Designing a minibinder against an Smr domain

The target is an Smr domain-containing protein from the Terrabacteria group, possibly one domain of it: MHNLNLMGSNHLPSIDLHGMDRDTARILSKEFLEDQYSLGKRAVVIIHGKGKRVLKQEIHEMLKREKIVQDFFIDFFNDGATIVELIEKTKN

The starting binder, 87 residues long, is: MKKEEIKLLAEKKLKKYQEEGKDLEDFTKEEIIEIFSEVIKKISEKDAKIIKGIIEFYLENIKENEKFARKVYLNKILREVEKILEN

Predicted complex (target, then binder):
Amino acid sequence: MHNLNLMGSNHLPSIDLHGMDRDTARILSKEFLEDQYSLGKRAVVIIHGKGKRVLKQEIHEMLKREKIVQDFFIDFFNDGATIVELIEKTKN
Amino acid sequence: MKKEEIKLLAEKKLKKYQEEGKDLEDFTKEEIIEIFSEVIKKISEKDAKIIKGIIEFYLENIKENEKFARKVYLNKILREVEKILEN
């Protein structure tokens, strides 16, 4: 996990896919989403980089299909990262 | 107003807080409104009123114990502001 942040408690979980091929990035990000959802997280960050649109497109197509994803959007301040909002896990 | 200008103006305020070690989850409602202060100075009074209303709506819906939601809400507010100002 990279860039969890240097500003104290700003702790959205993140995964850095920079430099990975499309298939590996898709698999790892899907597993990451499922793991964070199981831990009760409501939002995560996927870092895919700015240069190649291929990773971004692959990740966004995966996100459209995931049932645990409520919404996603490019970070307004960082075009190389997508913020993913997860549905609320049922609690007991 | 274009996204890049909105980003620049908001970053001016946000970066200053970040350099002071302020976490987005620690911001008060007033401090989050201040992040948009430079944008609000450069737009019509009509648009400013709409944007202030959007900010207040999102901030009133943040629960005290949902610290990680504020980055999401800031991004959502910025997306709405962009839509309003591009027209």
């Amino acid at each position: 996990m990279h860039n969890l942040n240097l500003m104290g408690s700003n702790h959205l979980p993140s995964i850095d896919l920079h430099g990975m091929d499309r298939d590996t990035a898709r698999i790892l990000s899907k597993e990451f989403l499922e793991d964070q959802y199981s831990l009760g997280k409501r939002a995560v960050v996927i870092i895919h980089g700015k240069g190649k649109r291929v990773l971004k497109q692959e990740i966004h197509e995966m996100l459209k299909r995931e049932k645990i994803v409520q919404d996603f959007f490019i970070d307004f301040f960082n075009d190389g990262a997508t913020i993913v909002e997860l549905i609320e896990k049922t609690k007991n | 107003m274009k996204k890049e200008e909105i980003k620049l103006l908001a970053e001016k305020k946000l970066k200053k807080y970040q350099e002071e070690g302020k976490d987005l989850e620690d911001f008060t409602k007033e401090e989050i409104i201040e992040i948009f202060s430079e944008v609000i100075k450069k737009i019509s009074e009509k648009d400013a009123k709409i944007i202030k209303g959007i900010i207040e709506f999102y901030l009133e819906n943040i629960k005290e114990n949902e610290k990680f939601a504020r980055k999401v809400y800031l991004n959502k507010i910025l997306r709405e502001v962009e839509k309003i100002l591009e027209n």

The binder's first and fourth helices meet the target at an aromatic patch formed by Phe73 on a strand and Phe76 and Phe77 on a loop. The target's Leu12, Ile83, Asp75 and Glu85 complete the site. All structures and binding effects described here are computed, and none has been measured. Each mutant is built on the current lead, initially the starting binder, and compared with it.

We begin with E25Q/L74R/L78N/R79K. Binder Glu25 grazes target Ser9 and Leu74 grazes target Phe77, while Leu78 rests on target Phe76 and Phe77, and Arg79 on target Phe73. This mutant is predicted to engage the target far less tightly than the current lead. No reliable complex emerges, perhaps because polar groups replace leucines facing aromatic rings.

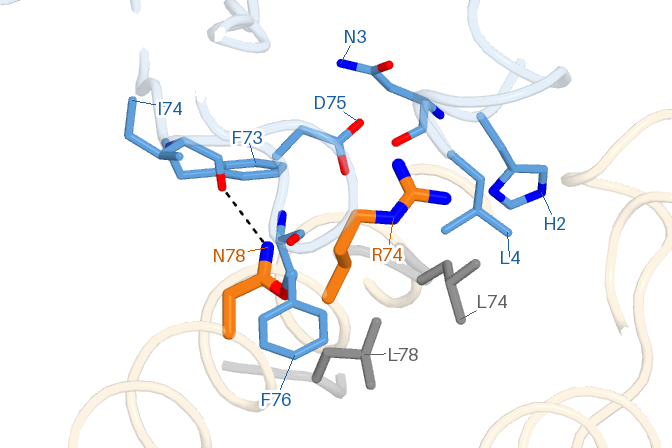
L74R and L78N near target Phe73, Asp75 and Phe76, with old side chains gray, new ones orange and target residues blue. These views use one predicted model apiece and draw its polar contacts as dashes; the discussion ignores those that don't recur across predictions.

In E11V/L14A/E25D, the original Glu11 and Leu14 both lie against target Phe77, and Glu25 skims target Ser9. The replacements are thought to leave the binder much less able to bind. Its placement is uncertain, but shorter side chains on helix 1 may leave that ring poorly covered.

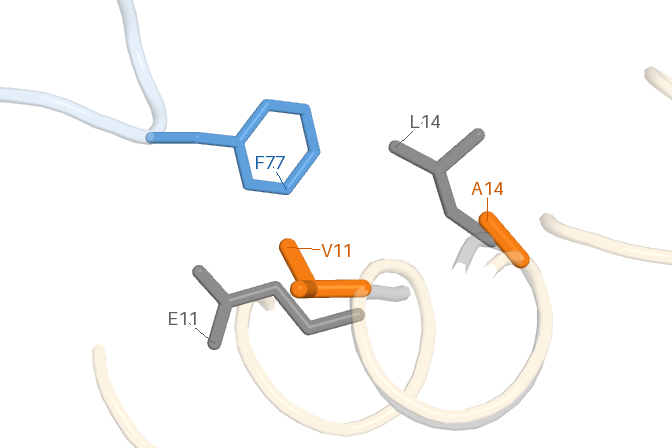
E11V and L14A beside target Phe77, overlaid on the earlier pose.

Next comes K71M/L74I/N75D. Binder Lys71 touches target Leu12 and Ile83 and pairs with target Asp75, and Leu74 grazes target Phe77. Binder Asn75 meets target Phe73 and Ile83 and hydrogen-bonds to the target's Phe76 backbone. Affinity is estimated to be lower than the current lead's, with no dependable pose. Aspartate lacks asparagine's hydrogen-bond donor and may also be repelled by target Asp75.

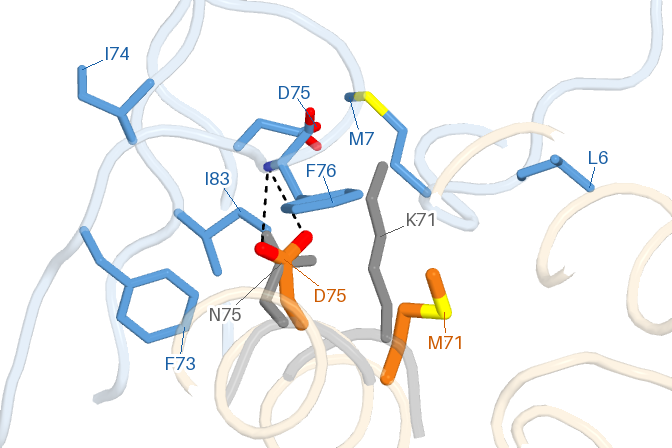
N75D and K71M near target Phe73, Asp75, Phe76 and Ile83.

K3M/D23V/F68H replaces Lys3 on target Phe76, Asp23 at the fringe of target Ser9 and Asn10, and Phe68 on target Leu12. Modelled binding is much weaker. The complex is too uncertain to show which replacement matters.

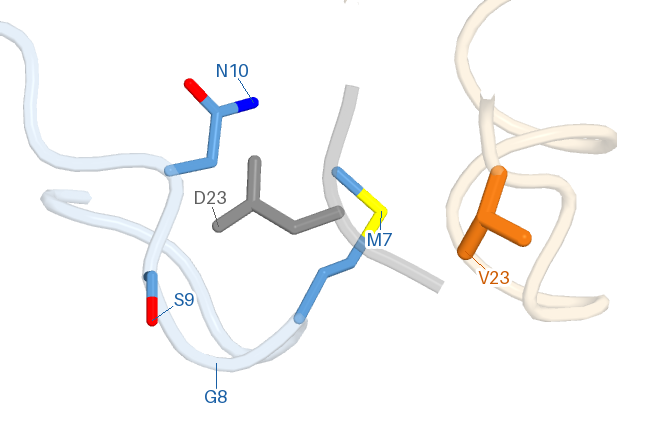
D23V near target Ser9 and Asn10, overlaid on the earlier pose.

E11L/L14R/I43V changes Glu11 and Leu14, both against target Phe77, and Ile43, which lies off the interface. The mutant is expected to be less able to bind. Leu11 only brushes the ring and Arg14 finds no lasting partner. Binder Leu74 settles onto target Phe77, but Glu82 leaves target Phe76, so poorer overall coverage of the loop may be responsible.

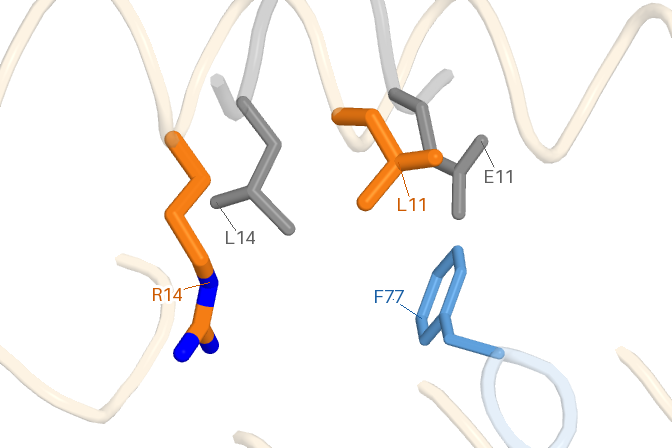
L14R and E11L beside target Phe77.

In K3E/I6V/Q18L/E25S, Lys3 and Ile6 start against target Phe76, Gln18 is free of the target, and Glu25 grazes target Ser9. Estimated affinity falls far below the current lead's. No pose can be trusted, though a charge reversal and a smaller side chain could both disturb the fit around the ring.

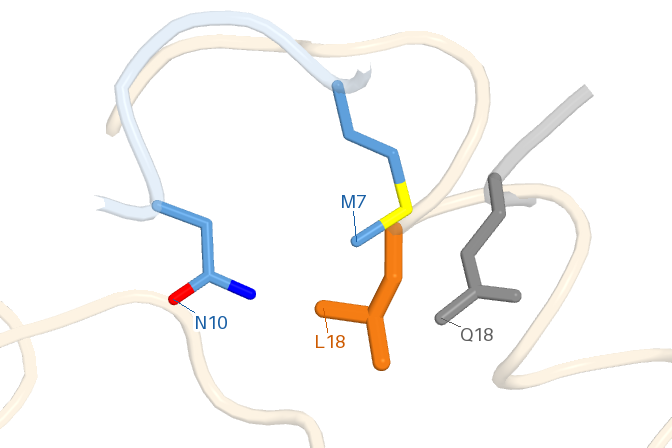
Q18L near target Met7 and Asn10, overlaid on the earlier pose.

E11Q/D23N/L24I alters Glu11 on target Phe77, Asp23 lightly touching target Ser9 and Asn10, and Leu24, which has no regular partner. The binder is predicted to hold the target far less tightly. The replacements look conservative, and without a credible complex the drop goes unexplained.

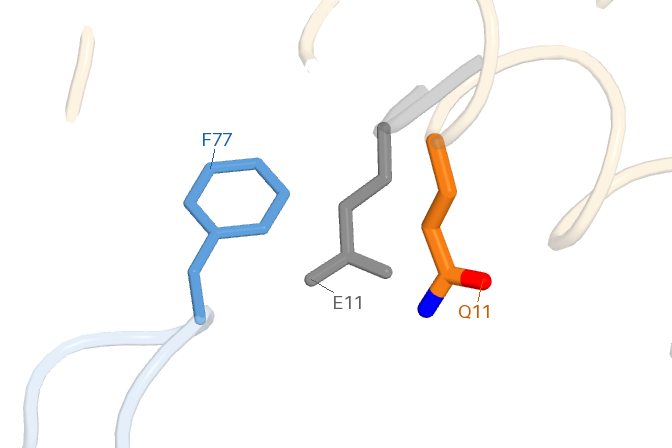
E11Q beside target Phe77, overlaid on the earlier pose.

K7Q/F68S/E82Y replaces Lys7 on target Phe76 and Phe77, Phe68 on target Leu12, and Glu82 on target Phe76. This mutant is thought to be less able to bind. Its pose is unresolved, but glutamine and serine offer less nonpolar surface than their predecessors, which may contribute.

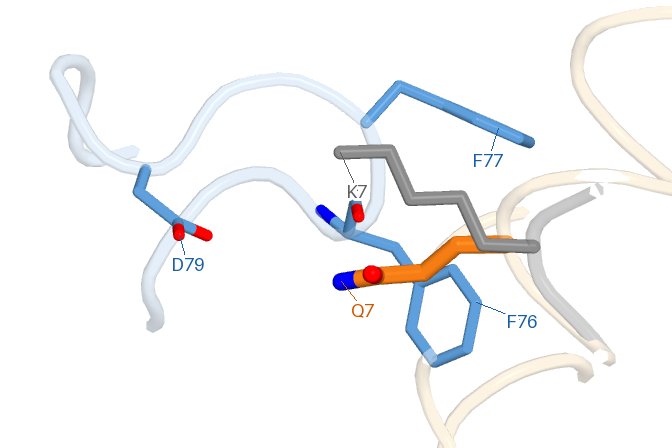
K7Q near target Phe76, Phe77 and Asp79, overlaid on the earlier pose.

In K7R/A69P/L78A, Lys7 and Leu78 each begin against target Phe76 and Phe77, while Ala69 makes no steady contact. Affinity is estimated to be higher, and this mutant becomes the current lead. Arg7 and Ala78 retain target Phe76, and Pro69 reaches target Leu12. Binder Glu25 gains target Asn10, Leu74 gains target Phe77, and Asn75 adds a hydrogen bond to target Asp75. Proline may steady its loop while the small alanine lets helix 4 settle, but their contributions cannot be separated.

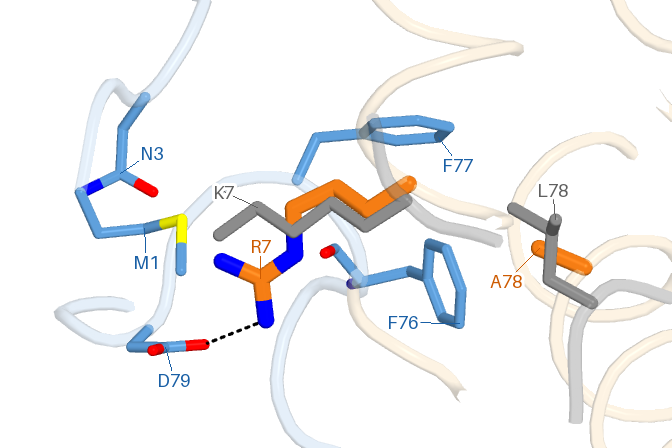
K7R and L78A near target Phe76, Phe77 and Asp79.

I6R/E25R/L74I changes the binder residues resting on target Phe76, Asn10 and Phe77, respectively. Predicted binding is far looser than the current lead's. The pose shifts, neither arginine holds a contact, and binder Lys71 loses target Leu12, although Ile74 keeps target Phe77. Arginine probably substitutes poorly for a compact hydrophobic residue at position 6.

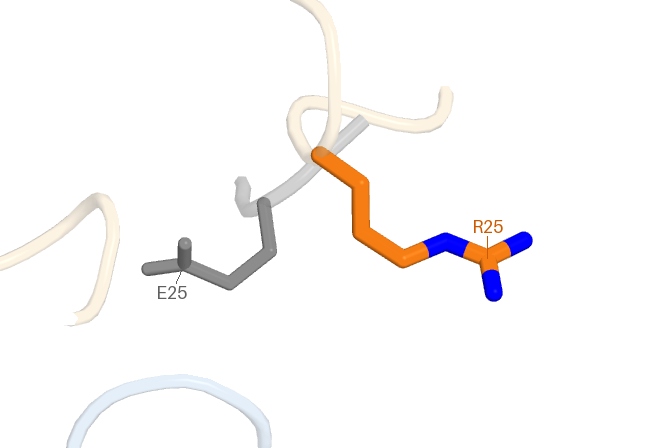
E25R, with the old binder laid onto the new pose and no target residue near enough to draw.

E4R/R7W/A10P replaces the unengaged Glu4, Arg7 on target Phe76, and Ala10 on target Phe77. The mutant is expected to be much less able to bind. Trp7 keeps its ring, and binder Asn75 nestles against target Asp75, but Arg4 and Pro10 find no partner. Binder Ile6 and Leu74 also lose their aromatic contacts. Proline cannot donate a backbone hydrogen bond, so it plausibly distorts helix 1.

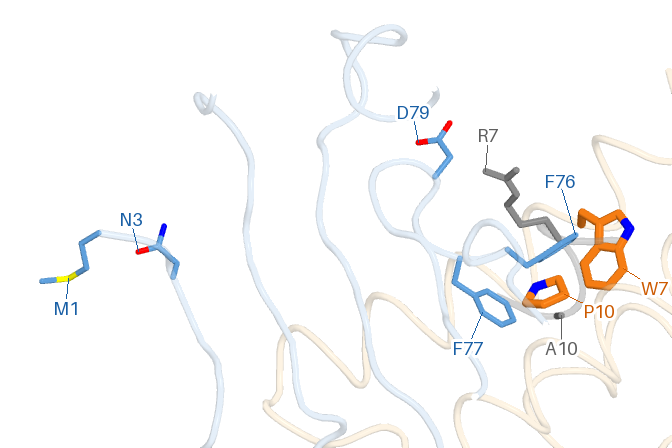
R7W and A10P near target Phe76, Phe77 and Asp79.

In E11L/Q18R/L24V/I62M, only Glu11 starts with a steady contact, at target Phe77. Estimated affinity is lower, and the binder docks differently. Leu11 now meets target Met7, Ser9, Phe73 and Ile83, while Val24 covers target Phe76 and Phe77. Arg18 touches target Ile74 and Phe76 and pairs with target Asp79, and Met62 stays clear. These fresh contacts apparently do not repay the loss of the original arrangement.

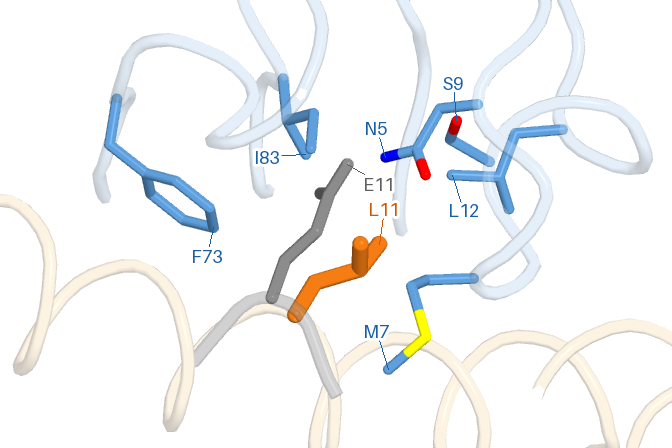
E11L near target Met7, Ser9, Phe73 and Ile83, with the old binder laid onto the new pose.

E11H/N75Y/K76Y replaces Glu11 on target Phe77, Lys76 paired with target Glu85, and Asn75, which touches target Phe73 and Ile83 and hydrogen-bonds to target Asp75 and the Phe76 backbone. The binder is predicted to engage far less tightly. No convincing complex forms; tyrosines probably cannot reproduce these closely fitted polar links.

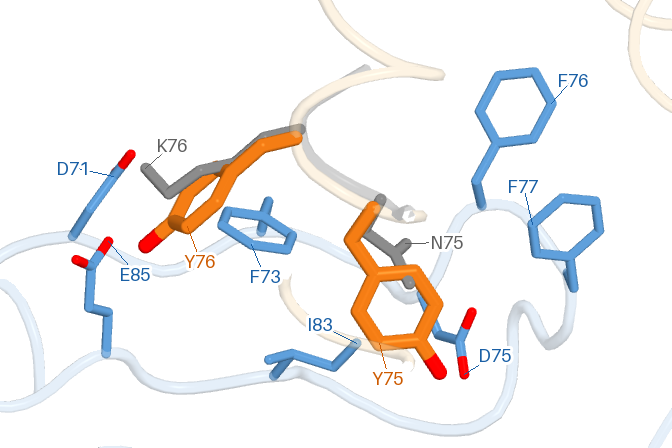
N75Y and K76Y near target Phe73, Asp75 and Glu85, overlaid on the earlier pose.

L74D/N75F/E82I changes the same hydrogen-bonding Asn75, together with Leu74 on target Phe77 and Glu82 on target Phe76. This mutant is thought to be far less able to bind, and its position is uncertain. Phenylalanine cannot make the amide's hydrogen bonds, and aspartate is probably a poor neighbor for an aromatic face.

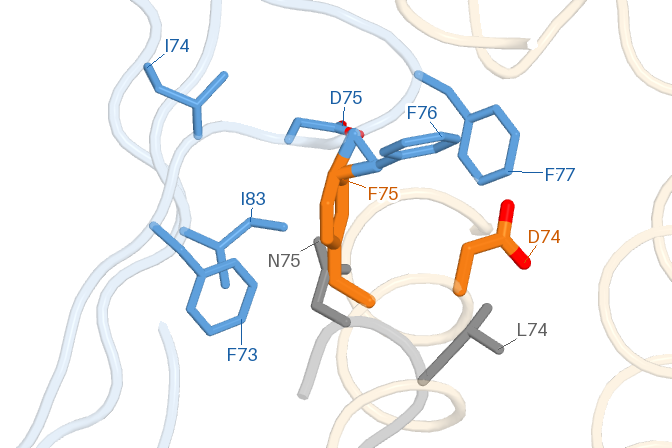
N75F and L74D near target Phe73, Asp75, Phe76 and Phe77.

In K3H/K76E/E82Y, Lys3 and Glu82 begin on target Phe76, and binder Lys76 forms a salt bridge with target Glu85. Affinity is estimated to be below the current lead's. His3 and Tyr82 keep the ring, and binder Ala78 gains target Phe77. However, the new Glu76 sits close to target Glu85, so attraction turned into repulsion is the likeliest cause.

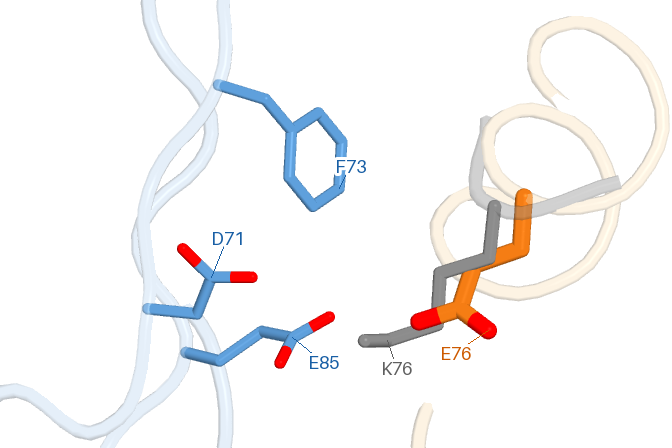
K76E near target Asp71, Phe73 and Glu85.

E11L/L14I/L24R/F68A alters Glu11 and Leu14 on target Phe77, the unengaged Leu24, and Phe68, which in this lead touches target Arg42 and Glu85. Modelled binding is much weaker. The pose is unreliable, although disturbed packing around target Phe77 is again a candidate.

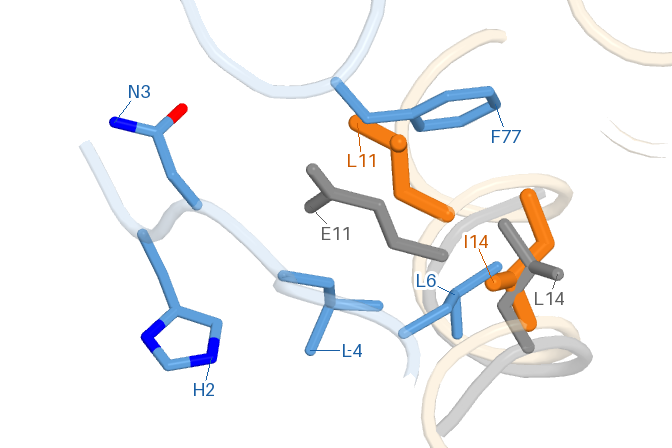
E11L and L14I near target Leu6 and Phe77, overlaid on the earlier pose.

I6K/R7H/E11I/K15E replaces Ile6 and Arg7 on target Phe76, Glu11 on target Phe77, and Lys15, which has no steady partner. The binder is expected to be much less able to bind. His7 keeps its contact, Ile11 merely skims both rings, and Lys6 and Glu15 are disengaged. Binder Asp23 and Glu25 reach target His11, but Lys3 and Ala10 lose the rings, suggesting that helix 1 has loosened from the aromatic loop.

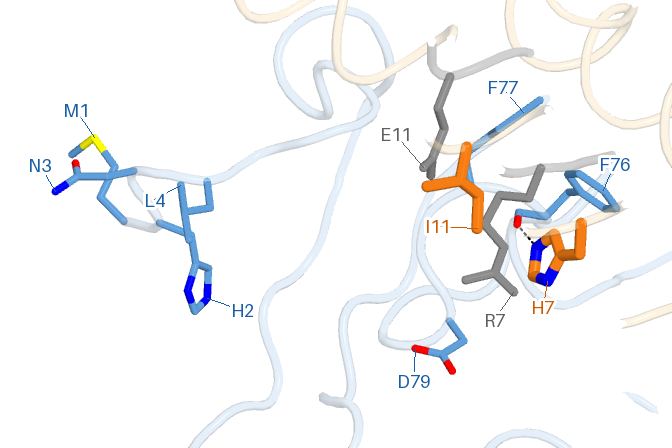
R7H and E11I near target Phe76, Phe77 and Asp79.

In A10M/D23E/F68V/K71L, Ala10 starts on target Phe77, Asp23 hydrogen-bonds to target Ser9, and Phe68 touches target Arg42 and Glu85. Binder Lys71 meets target Leu12 and Ile83 and pairs with target Asp75. Estimated affinity rises, making this the current lead. Met10 keeps target Phe77, Glu23 bonds to target His11, Val68 retains target Arg42, and Leu71 lies against target Met7, Ser9 and Ile83. Binder Lys3 pairs with target Asp79 and Leu24 gains target Met7, while Glu25 releases target Asn10. Added nonpolar packing may outweigh the lost salt bridge. The earlier mutant carrying K71M also replaced Asn75, which may explain its different result.

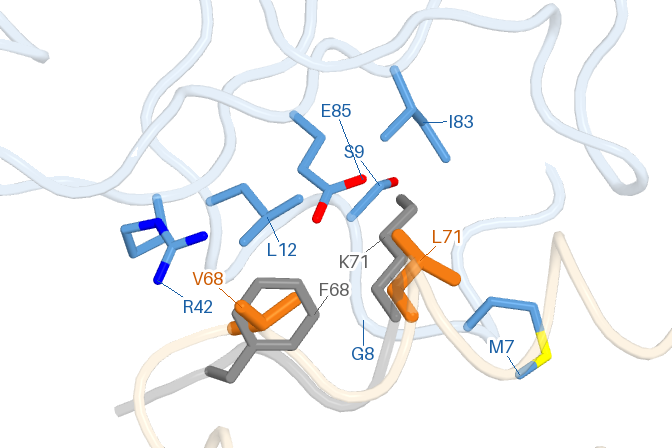
K71L and F68V near target Met7, Ser9, Arg42 and Ile83.

L14R/F27L/E66P replaces Leu14, now touching target Met7 and Phe77, and Phe27 and Glu66, both off the interface. This mutant is predicted to engage more tightly and becomes the current lead. Arg14 lies along target Leu6 and Met7 and hydrogen-bonds to the Leu6 backbone, while Leu27 and Pro66 remain clear. Binder Leu71 gains target Phe77 and binder Lys76 pairs with target Asp71, although Leu24 and Leu74 lose their contacts. L14R found no partner in an earlier mutant, so any benefit probably depends on the surrounding residues.

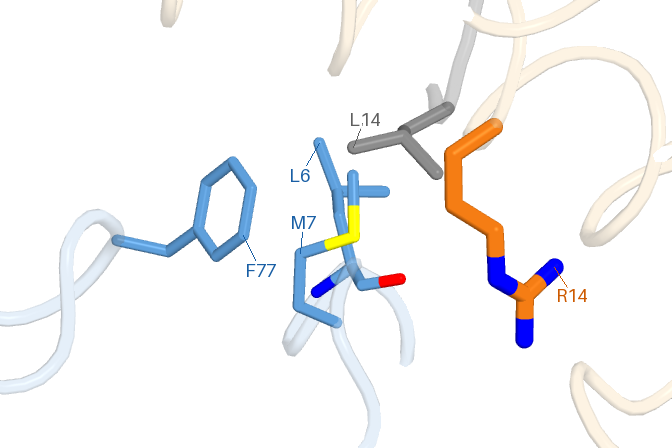
L14R near target Leu6, Met7 and Phe77.

That last mutant is the best overall, with a confidently modelled interface and far better predicted binding than the start. It carries K7R/A10M/L14R/D23E/F27L/E66P/F68V/A69P/K71L/L78A.

Its sequence is: MKKEEIRLLMEKKRKKYQEEGKELEDLTKEEIIEIFSEVIKKISEKDAKIIKGIIEFYLENIKENPKVPRLVYLNKIAREVEKILEN

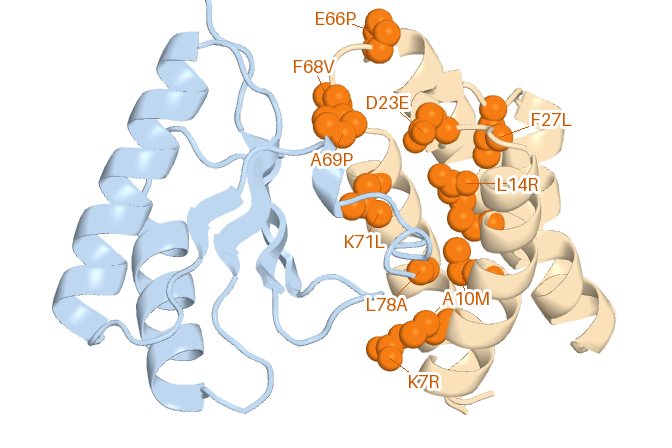
The final complex, with the target pale blue, the binder pale orange and side chains that differ from the start as orange spheres.

The predictions favor a binder that encloses target Phe76 and Phe77. Hydrophobic Ile6, Met10 and Leu71 share this work with a small Ala78 and the long side chains of Lys3, Arg7, Glu11 and Glu82. Binder Arg79 covers target Phe73, Leu71 also reaches target Ile83, and Val68 and Pro69 fit beside target Arg42. In this setting, binder Arg14 extends the interface to target Leu6 and Met7.

They also favor well-placed polar partners: a small amide at binder position 75 for target Asp75 and the Phe76 backbone, positive charges at 3 and 7 for target Asp79, and lysine at 76 for target Asp71 and Glu85. They argue against proline within helix 1, charge at binder position 6, acids at 74 to 76, and aromatic rings at 75. Every mutant that replaces binder Glu11 or Asn75 is predicted to bind worse. Since no replacement is tested alone, these preferences remain inferences from combinations.